# A nanobody against a HicA family toxin

The site on this HicA family addiction module toxin, from the Terrabacteria group, posed a mixed chemical problem. Its strands displayed long, positively charged side chains beside valine, proline and threonine, while a neighbouring helix mingled hydrocarbon with hydroxyl groups. A binder had to cover nonpolar surface without leaving polar groups short of partners.

Target sequence: MKYKTLVARVRKAAKAKDVPFEMRRQKGSHQVWTCGATPVTIPKHKEINEITAESICKALETELGEKWWR

Starting nanobody (VHH): QVQLVESGGGLVQPGGSLRLSCAASGFTYDKILDTWVRQAPGKGPEWIATILEDGDLLYDDSTKGRFTISRDNAKNTLYLQMTSLKPEDTALYYCAKMVIEPDPGHERQGYYRGPGTQVTVSS

In silico complex, binder last:
């Protein structure tokens, strides 16, 4: 999955839930974002491994809903 | 089995101080983002602060300067030192851990949270 696709998908779902989605820090290719109350790490690579992308989405289920990305 | 247990909550007067603890057990991962979150009645959860895997600290602006996050790795315990407490700080406070498998390009994240400890700030 492309980085831009993942970020856009999270941003859209967060907006629909009226939940803030903000980048808090970047060090090299590793970004830390907060989605509502949940911090997540997103690797800024052109392509993100599908396992990594799915784990990020699952980590945000408490904010965005069960299986929100499916 | 992974477990997180918060303690140190209670009733405190405005202007008071309180130190919350979060004891962790069963975590075998190398990289962890340690977080404090609070939730007031009838409101959504609110991010307070995170200790990043490299030790850097991130704070939400609303409590910055009054709340301090810290960690004692030898005791496997996370702390939140709260000062200048206000009635609006009344909430359930819980710790959360974002566990990251350190495999560049294949990183996986798992989220764990405790049941919380109640903080009530009232005259």
């Amino acid at each position: 999955m492309k980085y831009k696709t993942l970020v856009a998908r999270v941003r859209k779902a967060a907006k629909a839930k009226d939940v803030p989605f903000e980048m808090r820090r970047q060090k090299g290719s590793h970004q830390v974002w907060t989605c509502g109350a949940t911090p997540v790490t997103i690797p800024k690579h052109k392509e993100i491994n599908e396992i990594t992308a799915e784990s990020i989405c699952k980590a945000l289920e408490t904010e965005l809903g069960e299986k929100w990305w499916r | 089995q992974v477990q997180l247990v918060e303690s140190g909550g209670g009733l405190v007067q405005p202007g008071g101080s309180l130190r919350l603890s979060c004891a962790a057990s069963g975590f075998t991962y190398d990289k962890i983002l340690d977080t404090w979150v609070r939730q007031a009645p009838g409101k959504g959860p609110e991010w307070i602060a995170t200790i990043l895997e490299d030790g850097d600290l991130l704070y939400d602006d609303s409590t910055k300067g009054r709340f301090t996050i810290s960690r004692d790795n030898a005791k496997n315990t996370l702390y939140l030192q709260m000062t200048s407490l206000k009635p609006e700080d009344t909430a359930l406070y819980y710790c959360a851990k974002m566990v990251i498998e350190p495999d560049p390009g294949h990183e996986r994240q798992g989220y764990y949270r405790g049941p919380g400890t109640q903080v009530t700030v009232s005259s």

All structures and outcomes described here were computed, and none was measured. Residues are numbered sequentially along each chain, not by an antibody scheme. Each round edited the best design so far, called the parent sequence.

## CDR3 along the helix

Round 1 made H106A in CDR3, where the histidine rested against Asn49 in a target loop. The edit was predicted to stabilize the complex and was carried forward. Alanine touched both Asn49 and Ile51 of the target, and binder Gly105 gained a backbone hydrogen bond to that asparagine. A smaller side chain probably let the loop settle closer.

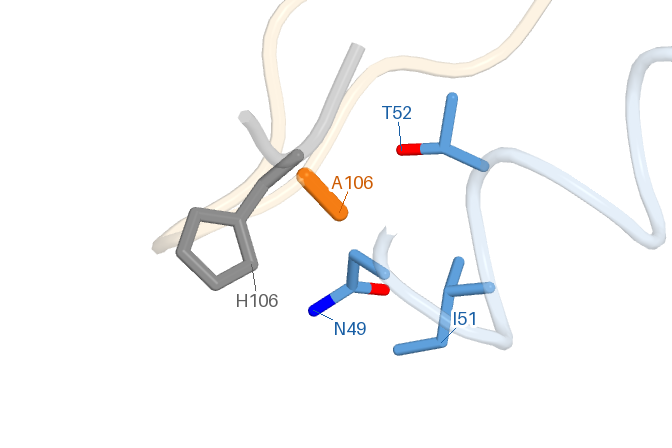
H106A, with the old side chain gray, the new one orange, and target Asn49, Ile51 and Thr52 blue. Each close-up shows one of several predicted models, with close polar atoms joined by dashes; the text follows the consensus of the predictions, so the two can differ.

Round 2 tried Q109W. This CDR3 glutamine lay against target Thr41 and hydrogen-bonded to its backbone, while its own backbone bonded to target Ser55. Compared with the parent sequence, the edit was predicted to reduce affinity greatly, and it was dropped. Tryptophan retained the packing and the Ser55 bond, but the Thr41 bond and the bond from binder Gly105 disappeared. The bulky ring apparently offered too little in exchange.

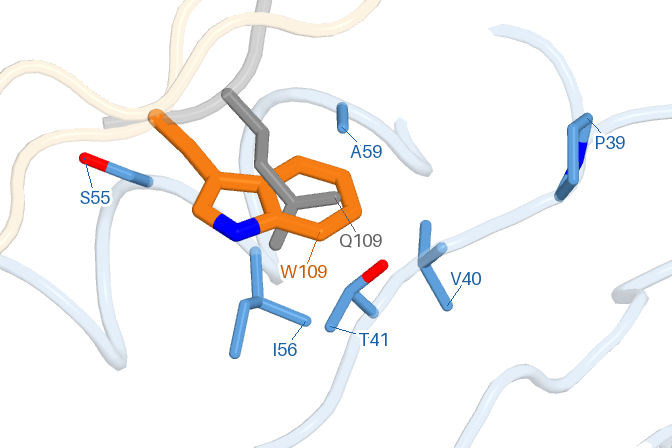
Q109W among target Pro39, Val40, Thr41, Ser55, Ile56 and Ala59.

## CDR1 and CDR2 across the strands

Round 3 introduced L33M at a CDR1 leucine touching target Pro39. With methionine in place, predicted affinity held, and the parent sequence stood. The new side chain also reached target Val32 and Val40, suggesting that one flexible hydrophobic residue could substitute for another, although the wider contact brought no clear benefit.

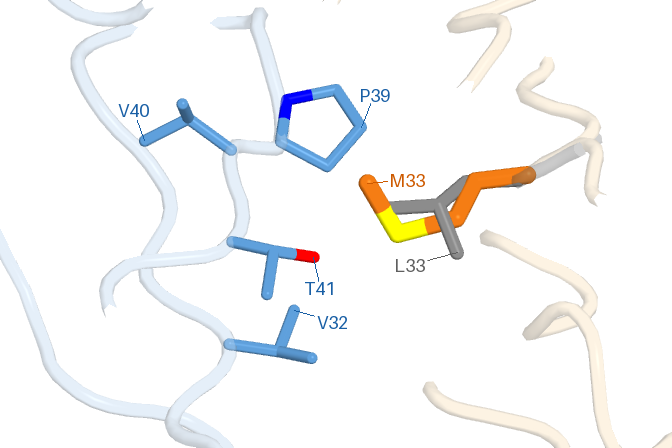
L33M beside target Val32, Pro39, Val40 and Thr41.

Round 4 combined T35F/L58V. In the binder, Thr35 of CDR1 met target Pro39, and Leu58 of CDR2 leaned on target Arg25. The pair strongly destabilized the modelled complex and was discarded. Valine shifted to target Arg24, while phenylalanine stayed on Pro39 and binder Leu33 lost it. The ring may have crowded its neighbour, but this round could not separate the edits.

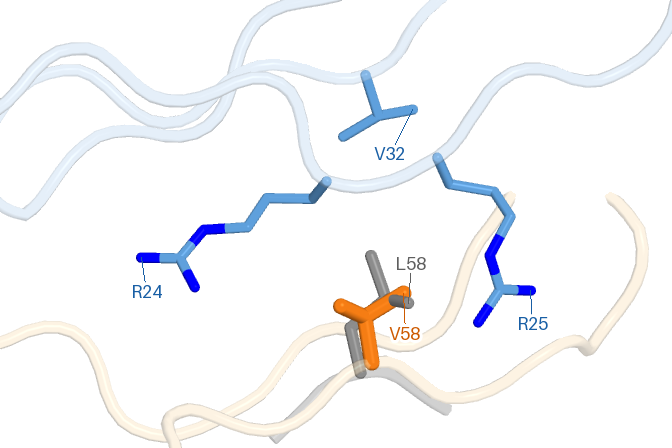
L58V near target Arg24, Arg25 and Val32.

Round 5 tested L58Y/E107N, replacing the same leucine and a CDR3 glutamate whose backbone bonded to target Thr52. Affinity was predicted to fall far below that of the parent sequence, which was retained. Tyrosine hydrogen-bonded to target Arg25 and touched Pro39, from which binder Leu33 withdrew. Asparagine met target Ile51 but lacked the Thr52 bond. Either disturbance could have outweighed the new contacts.

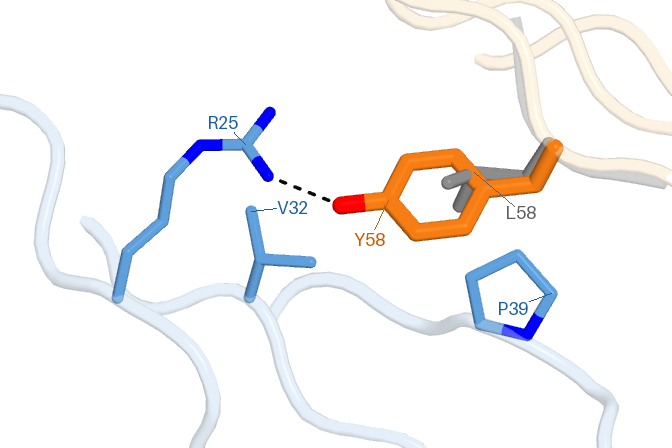
L58Y near target Arg25, Val32 and Pro39, with the old binder laid onto the new pose.

Round 6 made L52F, at a CDR2 leucine lying against target Arg25 and Val32. With this edit, predicted affinity fell sharply, so leucine stayed. Phenylalanine kept both partners, but binder Leu58 left Arg25, and binder Met98 moved from target Ala59 to Val40. The rigid ring seemed to fit only by unsettling other parts of the interface.

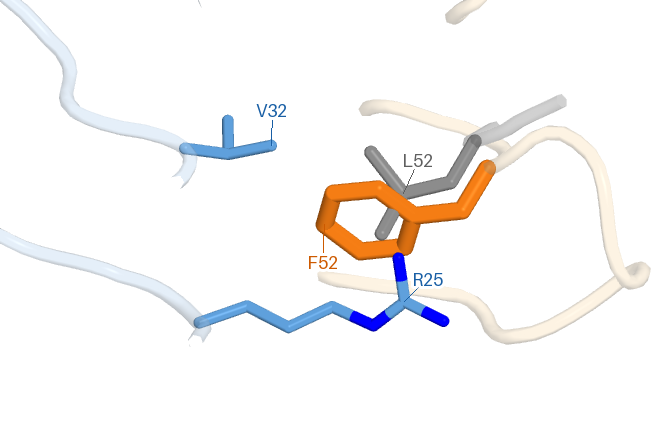
L52F against target Arg25 and Val32.

## The helix face and the proline patch

Round 7 paired A106D/Q109F in CDR3. Alanine had touched target Asn49 and Ile51, and glutamine had bonded to target Thr41 and Ser55. The pair left the complex's predicted stability about unchanged and was not adopted. Aspartate found no steady partner, while phenylalanine exchanged Thr41 for target Thr52 and Ile56, keeping the backbone bond to Ser55. Packing against the helix may have offset the lost hydrogen bonds.

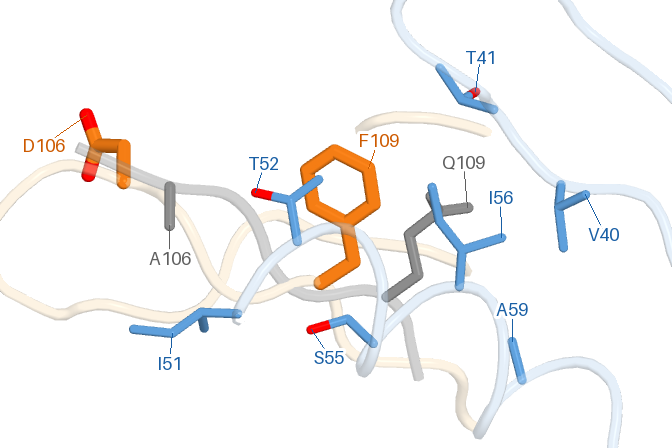
A106D/Q109F with target residues including Thr41, Ile51, Thr52, Ser55 and Ile56.

Round 8 brought L33S/I100S. The leucine covered target Pro39, whereas the CDR3 isoleucine only grazed target Thr41. Relative to the parent sequence, the pair was predicted to weaken binding severely and was set aside. The serines made only marginal contact with those partners, and binder Met98 and Gly105 lost their holds. Replacing hydrocarbon with small polar groups probably left the strand poorly covered, though each edit's share was unknown.

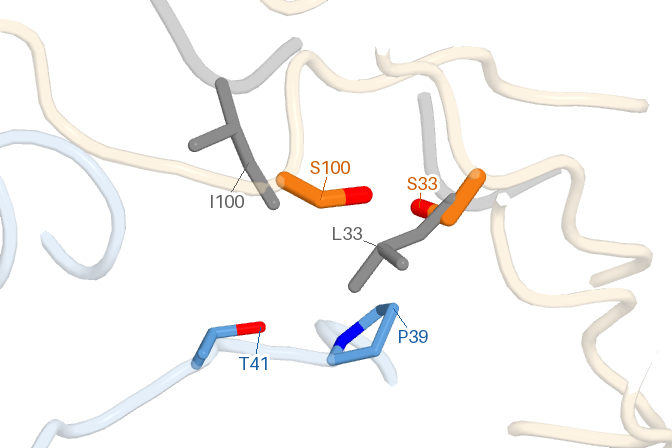
L33S/I100S beside target Pro39 and Thr41.

Round 9 examined T35F/T50D. Binder Thr35 sat against target Pro39, which Thr50 of CDR2 merely brushed. With both edits, computed affinity dropped steeply, and neither was kept. Each new residue touched the proline much as before, and new hydrogen bonds formed elsewhere, although binder Met98 lost target Ala59. The contacts gave no clear explanation; ring bulk or a partly buried charge might have been responsible.

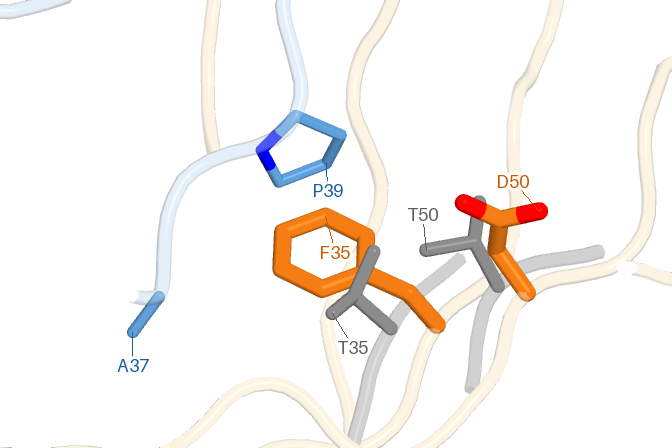
T35F/T50D near target Ala37 and Pro39.

Round 10 took L58V alone, shortening the leucine that leaned on target Arg25. The modelled complex was about as stable as before, and the parent sequence stood. Valine again moved to target Arg24, apparently an even trade between the hydrocarbon stems of neighbouring arginines. This implicated T35F, alone or in combination, in the loss of round 4.

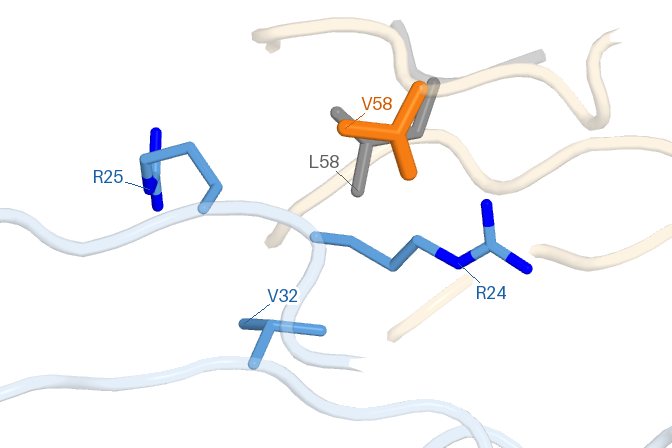
L58V with target Arg24, Arg25 and Val32.

## The rim and the CDR3 contacts

Round 11 made D103L, at a CDR3 aspartate that scarcely reached target Ile51. Compared with the parent sequence, it was predicted to enhance affinity, and it joined H106A. Leucine also only skimmed Ile51, and binder Arg108 lost contact with that residue. The contacts did not explain the gain, though removing a charge beside a nonpolar side chain may have lowered the cost of shedding water.

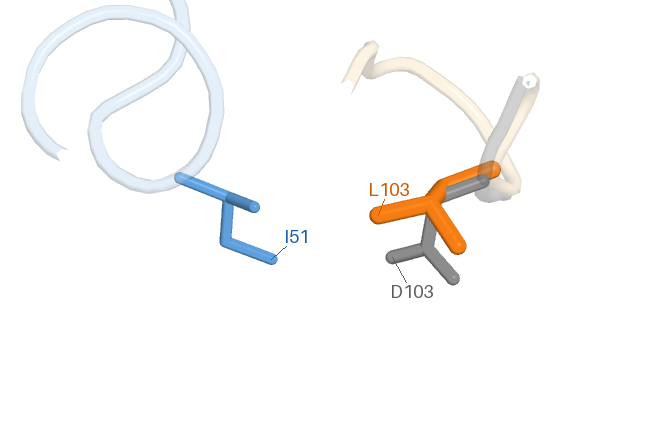
D103L near target Ile51.

Round 12 tried T28K, at a CDR1 threonine with no steady target contact. Predicted affinity held, and the edit was not carried forward. Lysine found no partner either, as expected of a position outside the interface.

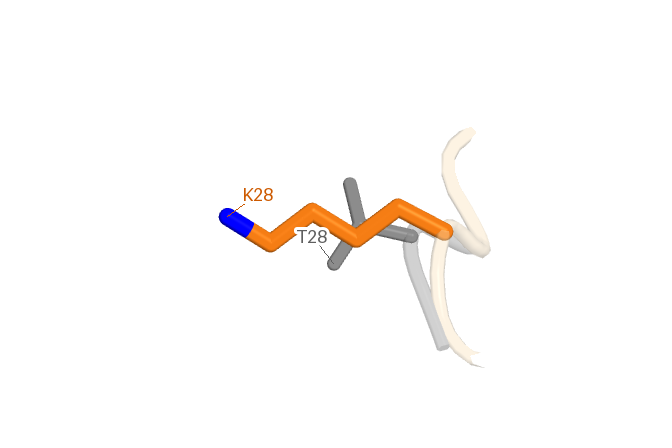
T28K, with no target residue close enough to be drawn.

Round 13 combined T50V/R108K. The threonine lightly touched target Pro39, and the CDR3 arginine lay on target Ser55. Together the edits left predicted stability essentially unchanged, and neither was adopted. Valine packed against the proline and lysine added target Ile51, while binder Leu58 lost target Val32. These small shifts may have balanced out.

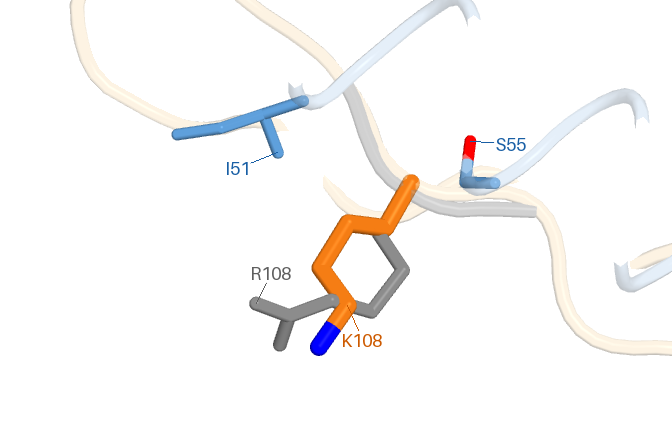
R108K beside target Ile51 and Ser55.

Round 14 introduced M98W, where the CDR3 methionine met Ala59 on the target helix. The variant was predicted to bind far more weakly than the parent sequence and was rejected. Tryptophan spread over target Thr38, Pro39, Val40 and Ala59, but binder Leu33, Leu58 and Ala106 each lost a contact. The indole probably acted as a wedge, gaining surface at the expense of the wider fit.

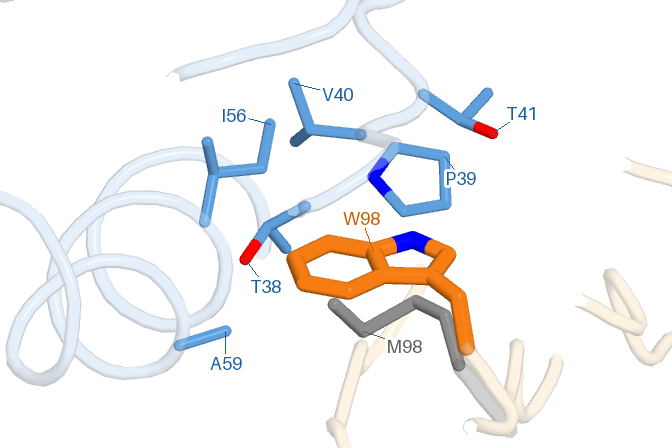
M98W among target Thr38, Pro39, Val40, Thr41, Ile56 and Ala59.

Round 15 isolated R108K, replacing the arginine on target Ser55. With lysine there, expected affinity stayed level, and arginine was retained. Lysine again touched target Ile51 and Ser55. Either long, basic side chain seemed adequate, which suggested that T50V had also been roughly neutral.

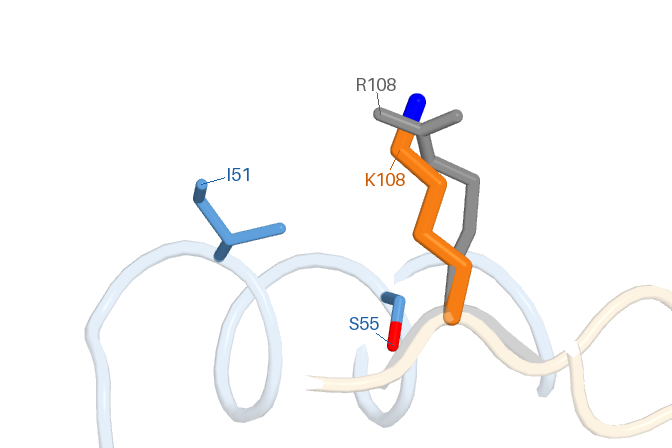
R108K with target Ile51 and Ser55.

## The strand surface around target Val32

Round 16 tested L52V/E53Y in CDR2. The leucine contacted target Arg25 and Val32, while the glutamate had no steady partner. The pair was predicted to stabilize the complex and entered the parent sequence. Valine kept both contacts, and tyrosine brushed target Arg25, His30 and Thr41. Binder Leu33 now reached Val32, and binder Asp56 packed against Arg25. The smaller residue may have allowed a closer approach, or tyrosine may have added cover; neither edit was tested alone.

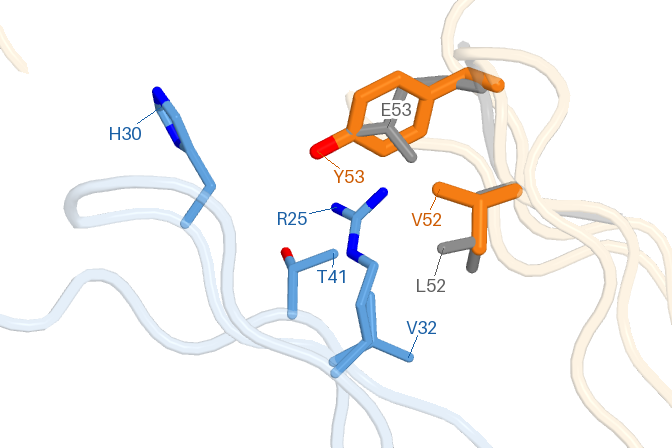
L52V/E53Y near target Arg25, His30, Val32 and Thr41.

Round 17 made L33F, at a leucine that by then spanned target Val32, Pro39, Val40 and Thr41. Compared with the parent sequence, it was predicted to reduce affinity greatly and was dropped. Phenylalanine kept only Val32 and Thr41, and binder Val52 lost its contact with Val32. A flat ring apparently could not follow a surface that leucine and methionine had fitted.

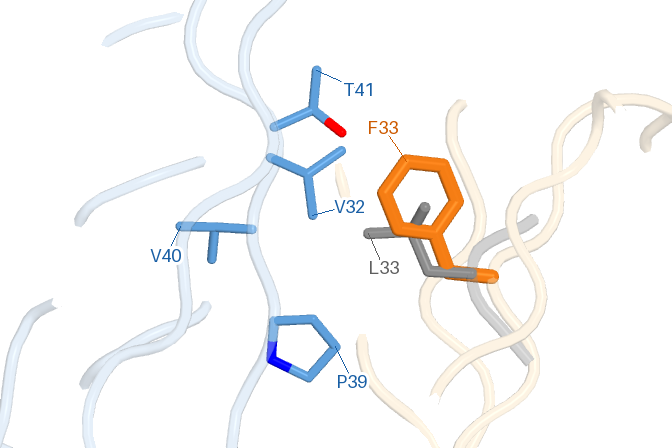
L33F against target Val32, Pro39, Val40 and Thr41.

## The whole interface

The best design carried L52V/E53Y/D103L/H106A and was predicted to bind far better than the starting nanobody.

Final sequence: QVQLVESGGGLVQPGGSLRLSCAASGFTYDKILDTWVRQAPGKGPEWIATIVYDGDLLYDDSTKGRFTISRDNAKNTLYLQMTSLKPEDTALYYCAKMVIEPLPGAERQGYYRGPGTQVTVSS

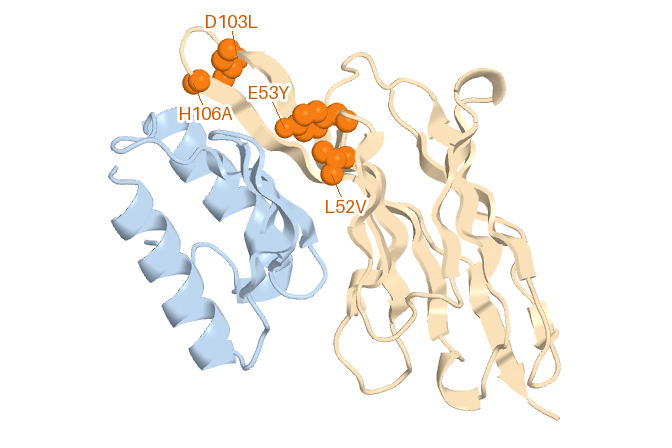
The final complex, with the target pale blue, the binder pale orange and side chains that differ from the start as orange spheres.

The predictions favored moderately sized side chains over the target's strands: leucine or methionine at binder position 33, threonine at 35, and leucine or valine at 52 and 58, with Val52 best in the company of Tyr53. Binder Asp54, Asp56 and Asp60 formed salt bridges with the basic patch of target Arg24, Arg25 and Lys27, while framework Val37 and Trp47 covered target Ala37. Those acidic and framework positions were never varied.

Along the helix, the models favored flexible methionine at binder position 98, leucine over aspartate at 103, small alanine at 106, and arginine or lysine at 108. Backbone hydrogen bonds tied CDR3 to target Asn49, Thr52 and Ser55, and binder Gln109 bonded to target Thr41.

The predictions mainly disfavored aromatic bulk at binder positions 33, 52, 98 and probably 35, tryptophan at 109, and paired serines at 33 and 100. Extra contacts from one side chain were a poor guide to predicted affinity when other residues lost theirs.